The starting design is a 63-residue minibinder with two helices and two strands, and it has no reliably predicted way of sitting on its target. That target is a putative phage protein of the HK97 gp10 family from Peptoniphilus, possibly just one domain of it.

Target sequence: MSIRIDMSKLEDFEKSLGEFKDTLGNVMEEAIKEIALRELRSVKKLTPVDTGTLRRSWYVGDIKRKGLEVEVTIYNNTNYGNYVEFGHRTRDHKKWVPGKFMLTISEKQIEKEIEKIVDRHLEEAFKGL

Starting binder: SELLRRLAKYMARALRIEGGVGAPVTFRATVSPETLKKAEELFAEMFEEEEEEEEEEEEEEEQ

The two are predicted to dock like this:
């Protein structure tokens, strides 16, 4: 089917395109909410139990949305999370304590799910009922 | 729904993860101009298919 040029059809197309873009924004917001919650659960599971304060200090920040741009932050309220994540030397500089990489690992695991999560939210948004 | 799966593939490429422990980890979704153009092309395909269906049904129904 070729695209027909008609002023009324152009107006219908642009209206429908606007609604489509609005729906895409909503889908991305819902997808990023799910991704953030999954990341939070995963990083908590990977955080060592003997660092219970660190494990309890993971948070999901507010979602920031501007049009089709959506952002959410996962953060930790402790000042030693980087040392646990990446490893560190002892204070006397004689030994290396290996990192746990709980955030790094959880991020890689979530990256494998992003397309599926977005796809599910797109299907929900456009199938309606 | 195959068009929606193609769209999901392009939209997922817009998601970026930034940060680390002690610095905020950021999940950021932005639609690049390239991704938006591809999404609009897919929408045009979907709109054309819907227009054909609506032309067949508009003689009986409104909206």
């Amino acid at each position: 089917m070729s695209i027909r040029i008609d002023m009324s059809k152009l107006e219908d197309f642009e209206k429908s395109l606007g609604e489509f873009k609005d729906t895409l924004g909503n889908v991305m917001e819902e997808a990023i909410k799910e991704i953030a919650l999954r990341e939070l659960r995963s990083v908590k599971k990977l955080t060592p139990v003997d660092t219970g304060t660190l494990r309890r200090s993971w948070y999901v920040g507010d979602i920031k949305r501007k049009g089709l741009e959506v952002e959410v932050t996962i953060y930790n309220n402790t000042n030693y999370g980087n040392y646990v994540e990446f490893g560190h030397r002892t204070r006397d500089h004689k030994k290396w304590v290996p990192g746990k990489f709980m955030l790094t690992i959880s991020e890689k695991q979530i990256e494998k799910e992003i397309e599926k999560i977005v796809d599910r939210h797109l299907e929900e948004a456009f199938k309606g009922l | 729904s195959e068009l929606l799966r193609r769209l999901a593939k392009y939209m997922a490429r817009a998601l970026r993860i930034e940060g680390g422990v002690g610095a905020p980890v950021t999940f950021r979704a932005t639609v690049s101009p390239e991704t938006l153009k591809k999404a609009e092309e897919l929408f045009a395909e979907m709109f054309e298919e819907e227009e054909e269906e609506e032309e067949e049904e508009e003689e009986e129904e409104e909206q």

All structures and binding outcomes here are predictions, with no experimental measurements behind them. Each step mutates the baseline, meaning the best binder so far.

## Step 1: Charges on strand 2

Q: What does V25D/T30K do?

A: It is predicted to be neutral. Adding an acid and a base leaves the binder without a defined placement, and the baseline stays.

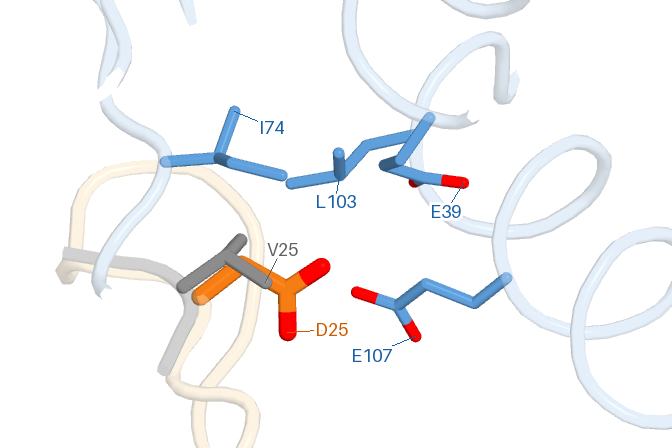
V25D, with the old side chain gray, the new one orange, and target Glu39, Ile74, Leu103 and Glu107 blue. Throughout, dashed lines are the polar contacts of just the one model drawn; the discussion ignores those that don't recur across predictions.

## Step 2: Removing charges

Q: How does R28I/E40Q/F43Y/E48A, on strand 2 and helix 2, fare?

A: The calculation is indifferent. Shedding three charges and adding a ring hydroxyl yields no dependable interface, so nothing is kept.

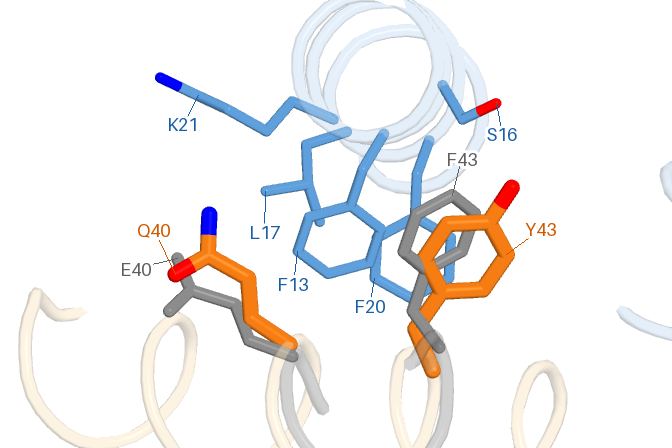
F43Y and E40Q with target Phe13, Ser16, Leu17, Phe20 and Lys21.

## Step 3: Redistributing bulk

Q: What follows from T26Y/F27L/A29I/F43V, mostly on strand 2?

A: The predicted effect is neutral. Binder positions 26 and 29 grow while two phenylalanines shrink, but docking remains uncertain and the baseline stands.

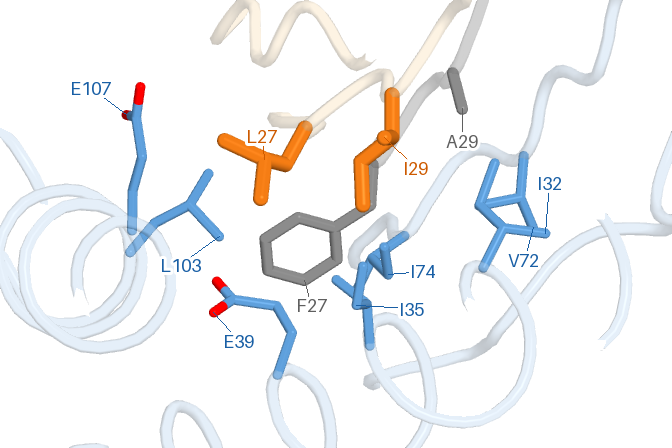
F27L and A29I near target Ile32, Ile35 and Val72, with the old binder overlaid on the new pose.

## Step 4: The acidic stretch

Q: Does E48A/E55D in helix 2 matter?

A: It performs about the same in silico. Removing one acid and shortening another leaves the pose unresolved, and neither change is retained.

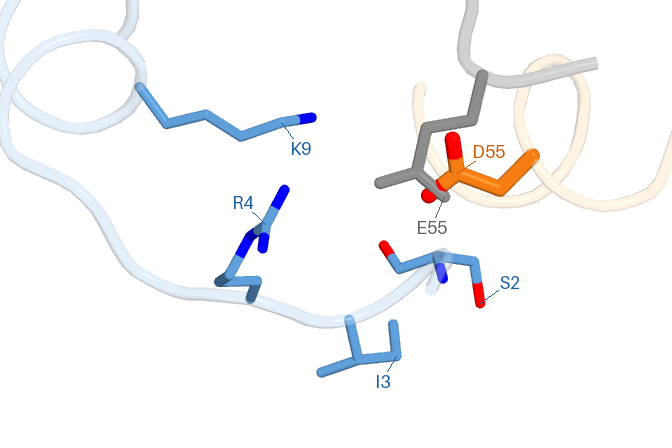
E55D with target Ser2, Ile3, Arg4 and Lys9.

## Step 5: A charge reversal

Q: What about E52R/E55N, in the same stretch?

A: This too is computed to be neutral. A less acidic helix end brings no clear binding mode, so the starting design remains the baseline.

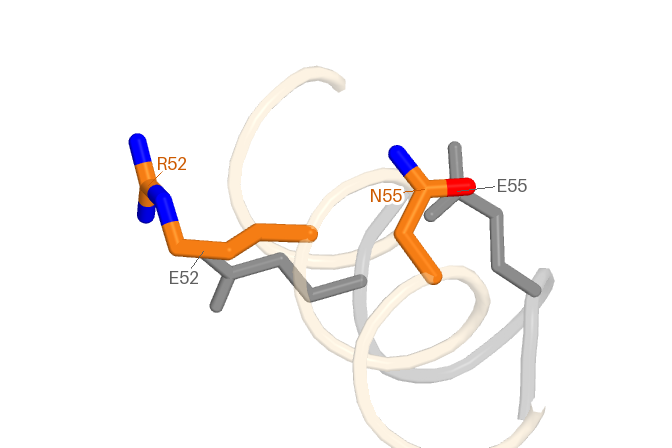
E55N and E52R, with the old binder overlaid on the new pose and no target residue close enough to draw.

## Step 6: Loop, strand and helix

Q: What does L15R/G19E/F47L/E52S do across a loop, strand 1 and helix 2?

A: It is disfavored by the calculation and dropped. Neither version has a trustworthy pose, so contacts cannot explain why.

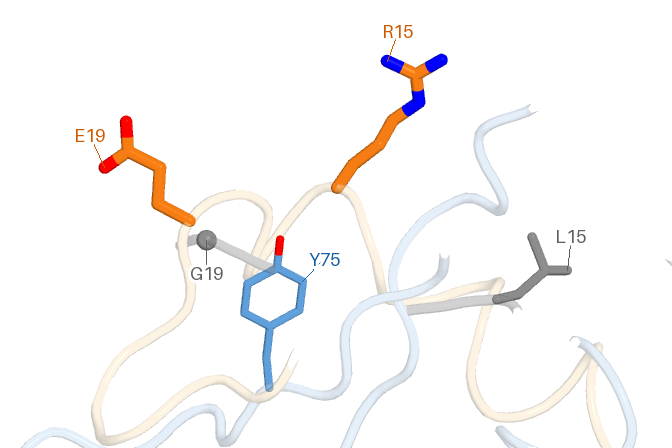
L15R and G19E with target Tyr75, the old binder overlaid on the new pose.

## Step 7: Two hydrophobic side chains

Q: How does R5F/A29M, on helix 1 and strand 2, fare?

A: The predicted effect is positive, and this becomes the baseline. A defined pose appears, with binder Phe5 against target Leu122 and Glu123. Binder Met29 touches target Met28 and Val70 and forms a backbone hydrogen bond with the latter, pairing strand with strand. Flexible, nonpolar methionine plausibly suits this greasy site, though neither mutation is tested alone.

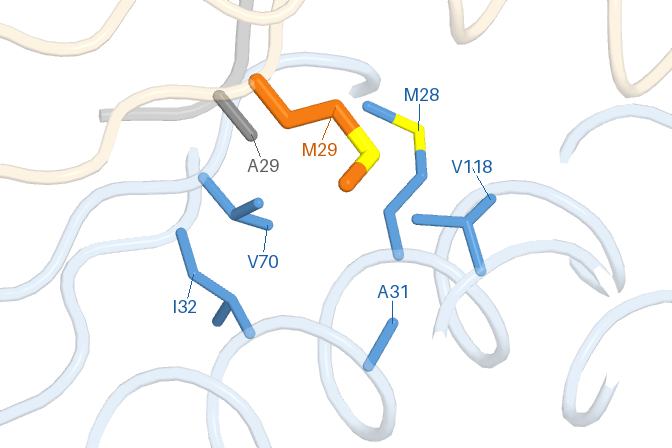
A29M with target Met28, Ile32 and Val70.

## Step 8: Indole, branch and imidazole

Q: What comes of M11W/R28I/F47H, spanning both helices and strand 2?

A: It underperforms in silico and is discarded. In the baseline, binder Met11 rests on target Phe20 and Leu24, binder Arg28 forms salt bridges with target Glu69 and Glu71, and binder Phe47 meets target Asp12 and Phe13. The variant has no settled pose, perhaps through crowding by tryptophan or lost charge pairing.

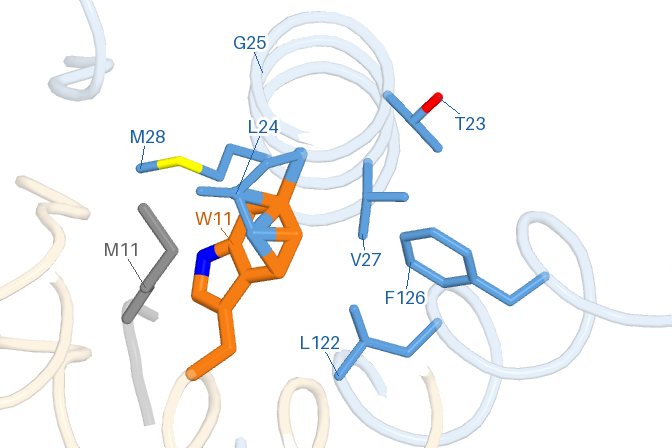
M11W with target Leu24, Met28, Leu122 and Phe126.

## Step 9: Larger side chains

Q: What happens when A8M/V21L/V25Y/M29Y adds bulk to helix 1, a loop and strand 2?

A: The set is computed to be unfavorable and is not kept. Beforehand, binder Ala8 lies against target Phe20 and Phe126, and binder Val21, Val25 and Met29 meet target Phe86, Leu103 and Met28, respectively. Afterward the placement is uncertain, suggesting that at least one replacement fits poorly.

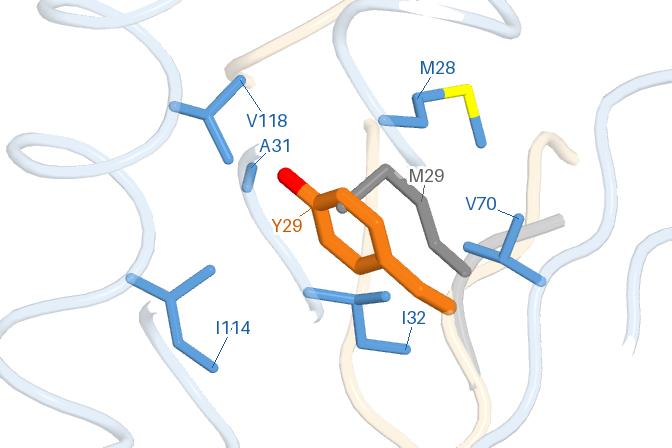
M29Y with target Met28, Ile32, Val70 and Val118.

## Step 10: Both helices and strand 1

Q: How does A8V/I17A/E40Y/F47Y compare?

A: It is predicted to be deleterious, so the baseline holds. Binder Ile17 loses the bulk that touches target Ile114, and binder Glu40 loses the charge that pairs with target Lys21. Either could explain why the pose becomes unreliable, as could the larger residues at binder positions 8 and 47.

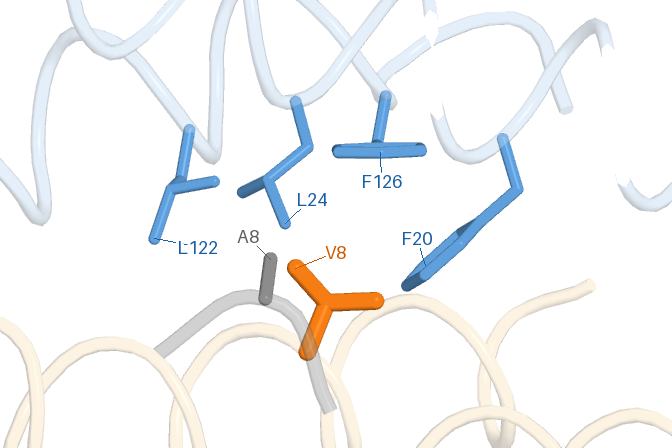
A8V with target Phe20, Leu24, Leu122 and Phe126.

## Step 11: The middle of strand 2

Q: What does F27V/R28L/L36H, which also alters helix 2, do?

A: Its predicted effect is negative, and it is set aside. Binder Phe27 normally nestles among target Ile32, Ile35, Glu39, Val72, Ile74 and Ile110, a space valine probably underfills. The salt bridges of binder Arg28 also go, whereas binder Leu36 has little contact to lose. No clear pose remains.

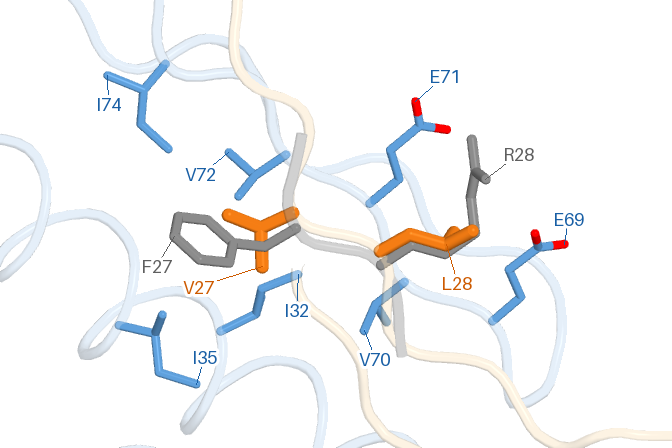
F27V and R28L with target Ile35, Glu69, Glu71 and Ile74.

## Step 12: Polar substitutions

Q: What is the effect of L15R/F27Q/R28K/M29Q, in a loop and strand 2?

A: It is strongly disfavored by the calculation and rejected. Binder Leu15 has no consistent contact, and lysine preserves the charge at binder position 28. The pose more likely dissolves because polar glutamines replace binder Phe27 and Met29 against a hydrophobic surface.

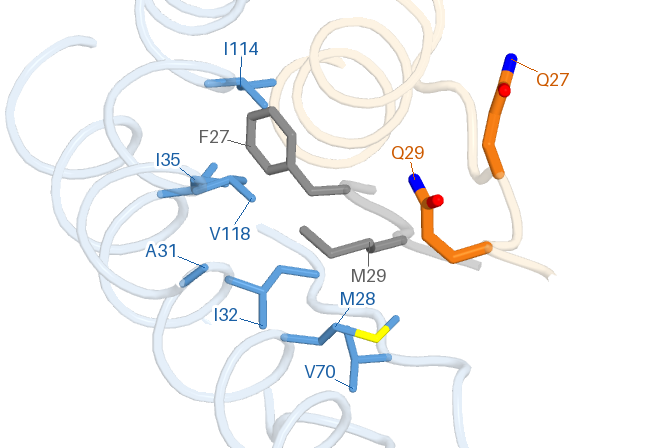
F27Q and M29Q near target Met28, Ile32 and Ile35, with the variant overlaid on the earlier pose.

## Step 13: The entry to strand 2

Q: How does A23L/P24A/V25R/F43Y, which includes one helix 2 change, fare?

A: It outperforms the baseline by a wide margin in silico and replaces it. Where binder Ala23 only grazes target Leu103, leucine also reaches target Trp58, Asn76, Gly81 and Glu85, with a backbone hydrogen bond to Asn76. Binder Ala24 keeps proline's contact with target Tyr75 but not Thr73. Binder Arg25 retains the backbone bond to target Ile74 and adds a salt bridge to target Glu107.

On helix 2, binder Tyr43 gains a hydrogen bond to the backbone of target Ser16. The pose also shifts, bringing binder Leu4 onto target Glu123 and Phe126, so no single mutation can take the credit.

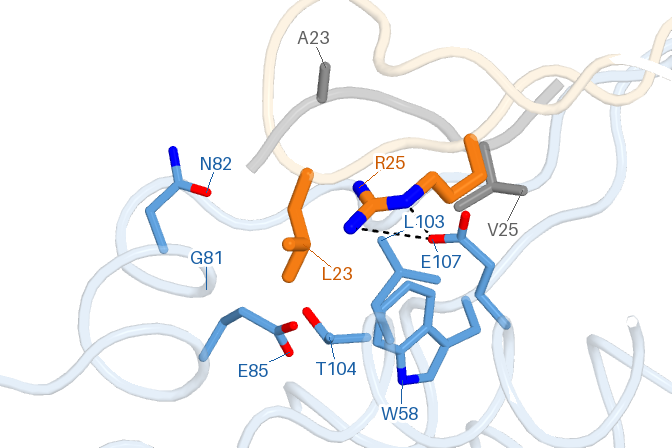
A23L and V25R with target Trp58, Glu85, Leu103 and Glu107.

## Step 14: Two helical leucines

Q: What does L4Y/L36A do?

A: The pair is computed to be unfavorable and is dropped. Binder Leu4 sits against target Leu122, Glu123 and Phe126, whereas tyrosine merely brushes target Phe20. Binder Ala36 loses leucine's contact with target Leu68, and helix 1 rearranges its contacts. Leucine's shape may fit better at either site.

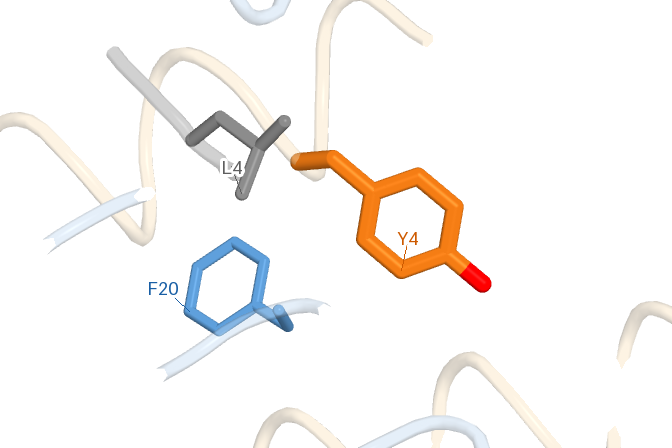
L4Y with target Phe20, the old binder overlaid on the new pose.

## Step 15: A less polar strand

Q: How does R25L/T30V on strand 2 compare?

A: It underperforms in silico, leaving the baseline unchanged. Both new side chains still touch the target, but binder position 25 loses its salt bridge to target Glu107, and position 30 its hydrogen bond to target Glu69. Packing alone seems a poor substitute beside these acids.

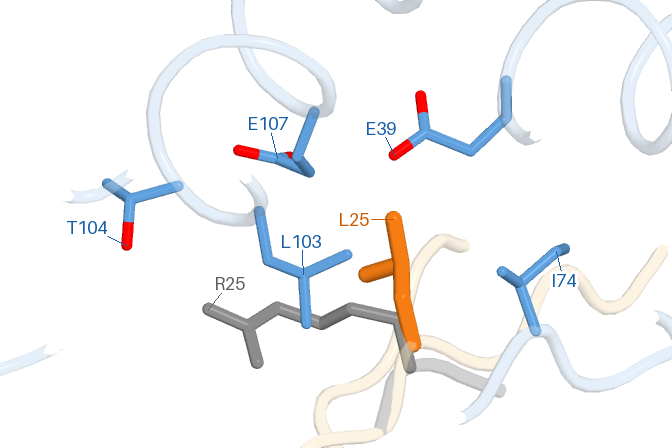
R25L with target Glu39, Leu103 and Glu107.

## Step 16: In and around helix 1

Q: What comes of S1N/F5R/L15F?

A: It is predicted to be beneficial and becomes the baseline. Binder Asn1 hydrogen-bonds to the backbone of target Leu129. The larger ring of binder Phe15 keeps target Ile114 and adds Ile35, plausibly extending the hydrophobic contact. Binder position 5 makes only glancing contact before and after, which suggests phenylalanine is dispensable there in this pose.

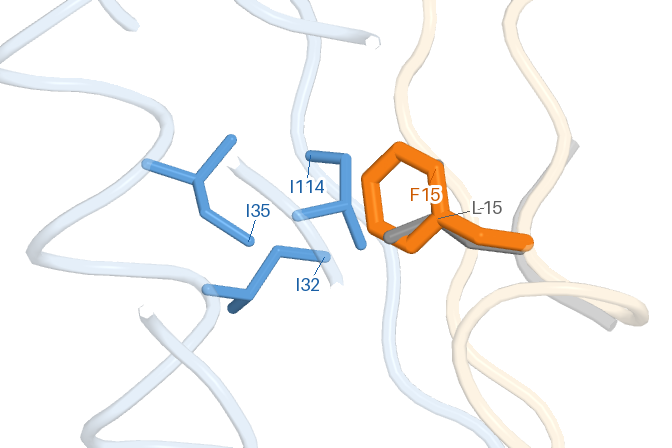
L15F with target Ile32, Ile35 and Ile114.

## Step 17: Both ends of strand 2

Q: What does A24P/M29K/V31S do?

A: The predicted effect is strongly negative, and nothing carries forward. In the baseline, binder Met29 contacts target Met28 and Ile32, and binder Val31 contacts target Leu24, Met28 and Leu68. Burying a charge and a hydroxyl there is probably costly, and the binder can no longer be placed reliably. Binder Pro24 is a weaker suspect, since an earlier baseline docks with it.

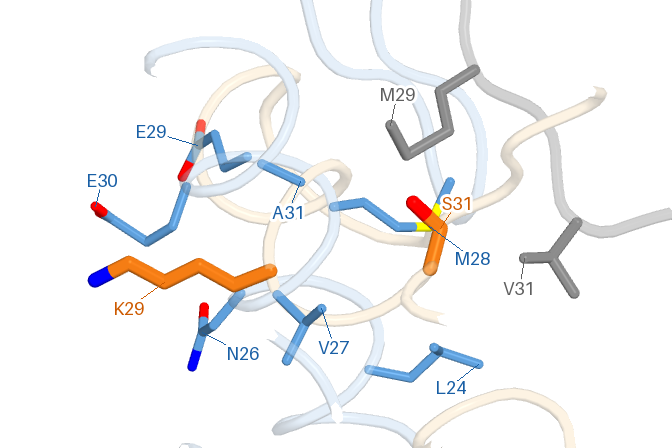
M29K and V31S near target Leu24, Met28 and Ala31, with the variant overlaid on the earlier pose.

## Step 18: Leucines and phenylalanines

Q: How does L3Y/F15L/L23N/F47M, across the helices and loops, fare?

A: The calculation disfavors it, and it is not adopted. Binder Asn23 keeps the backbone bond to target Asn76 and adds a hydrogen bond with target Asn82, but gives up leucine's packing. Binder Tyr3, Leu15 and Met47 lose hold of target Phe20, Ile35 and Phe13, respectively. Reduced hydrophobic contact is the likely cost, though its share at each site is unknown.

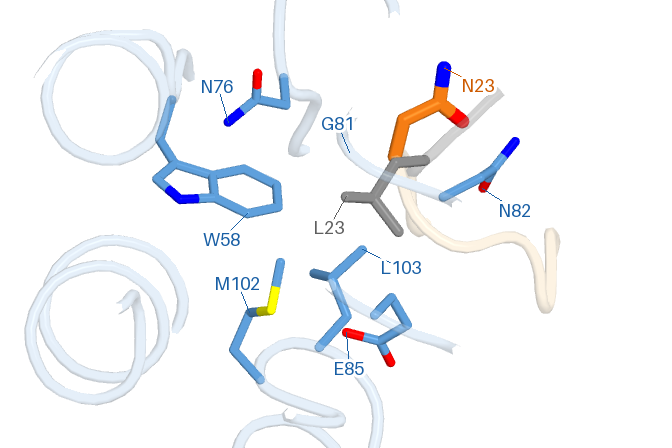
L23N with target Trp58, Asn76, Asn82 and Leu103.

## The overall best design

The step 16 design is the best, far outperforming the start in silico with a confidently modelled interface. It carries S1N/L15F/A23L/P24A/V25R/A29M/F43Y, with binder Arg5 restored.

Final binder: NELLRRLAKYMARAFRIEGGVGLARTFRMTVSPETLKKAEELYAEMFEEEEEEEEEEEEEEEQ

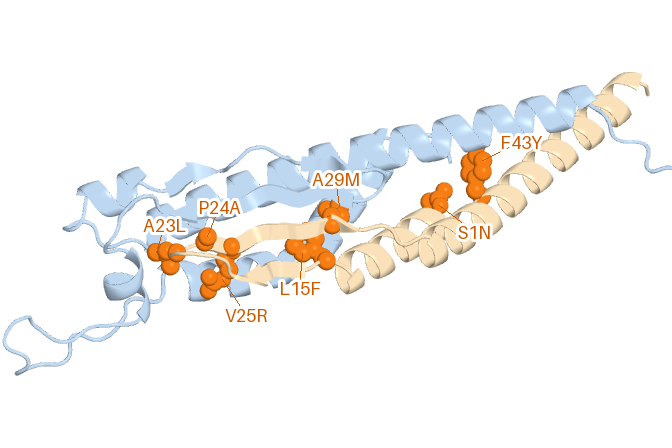
The final complex, with the target pale blue, the binder pale orange, and side chains that differ from the start as orange spheres.

The predictions favor a binder whose backbone pairs along the target from Leu68 to Asn76. This segment needs nonpolar side chains of suitable size: binder Leu23 by target Trp58, Phe27 among the target's isoleucines, and Met29 and Val31 by target Met28. The target's acids prefer complementary partners, with binder Arg25 meeting target Glu107 and binder Arg28 meeting target Glu69 and Glu71.

Around that strand, the calculations favor hydrophobic cover for the target's helices from binder Leu3, Leu4, Leu7, Met11, Phe15, Tyr43 and Phe47, plus binder Glu40 opposite target Lys21. Because mutations come in groups, these preferences are inferred. They argue against polar residues at binder positions 23, 27, 29 and 31, against removing either strand arginine, and against large rings at positions 4, 11 and 29.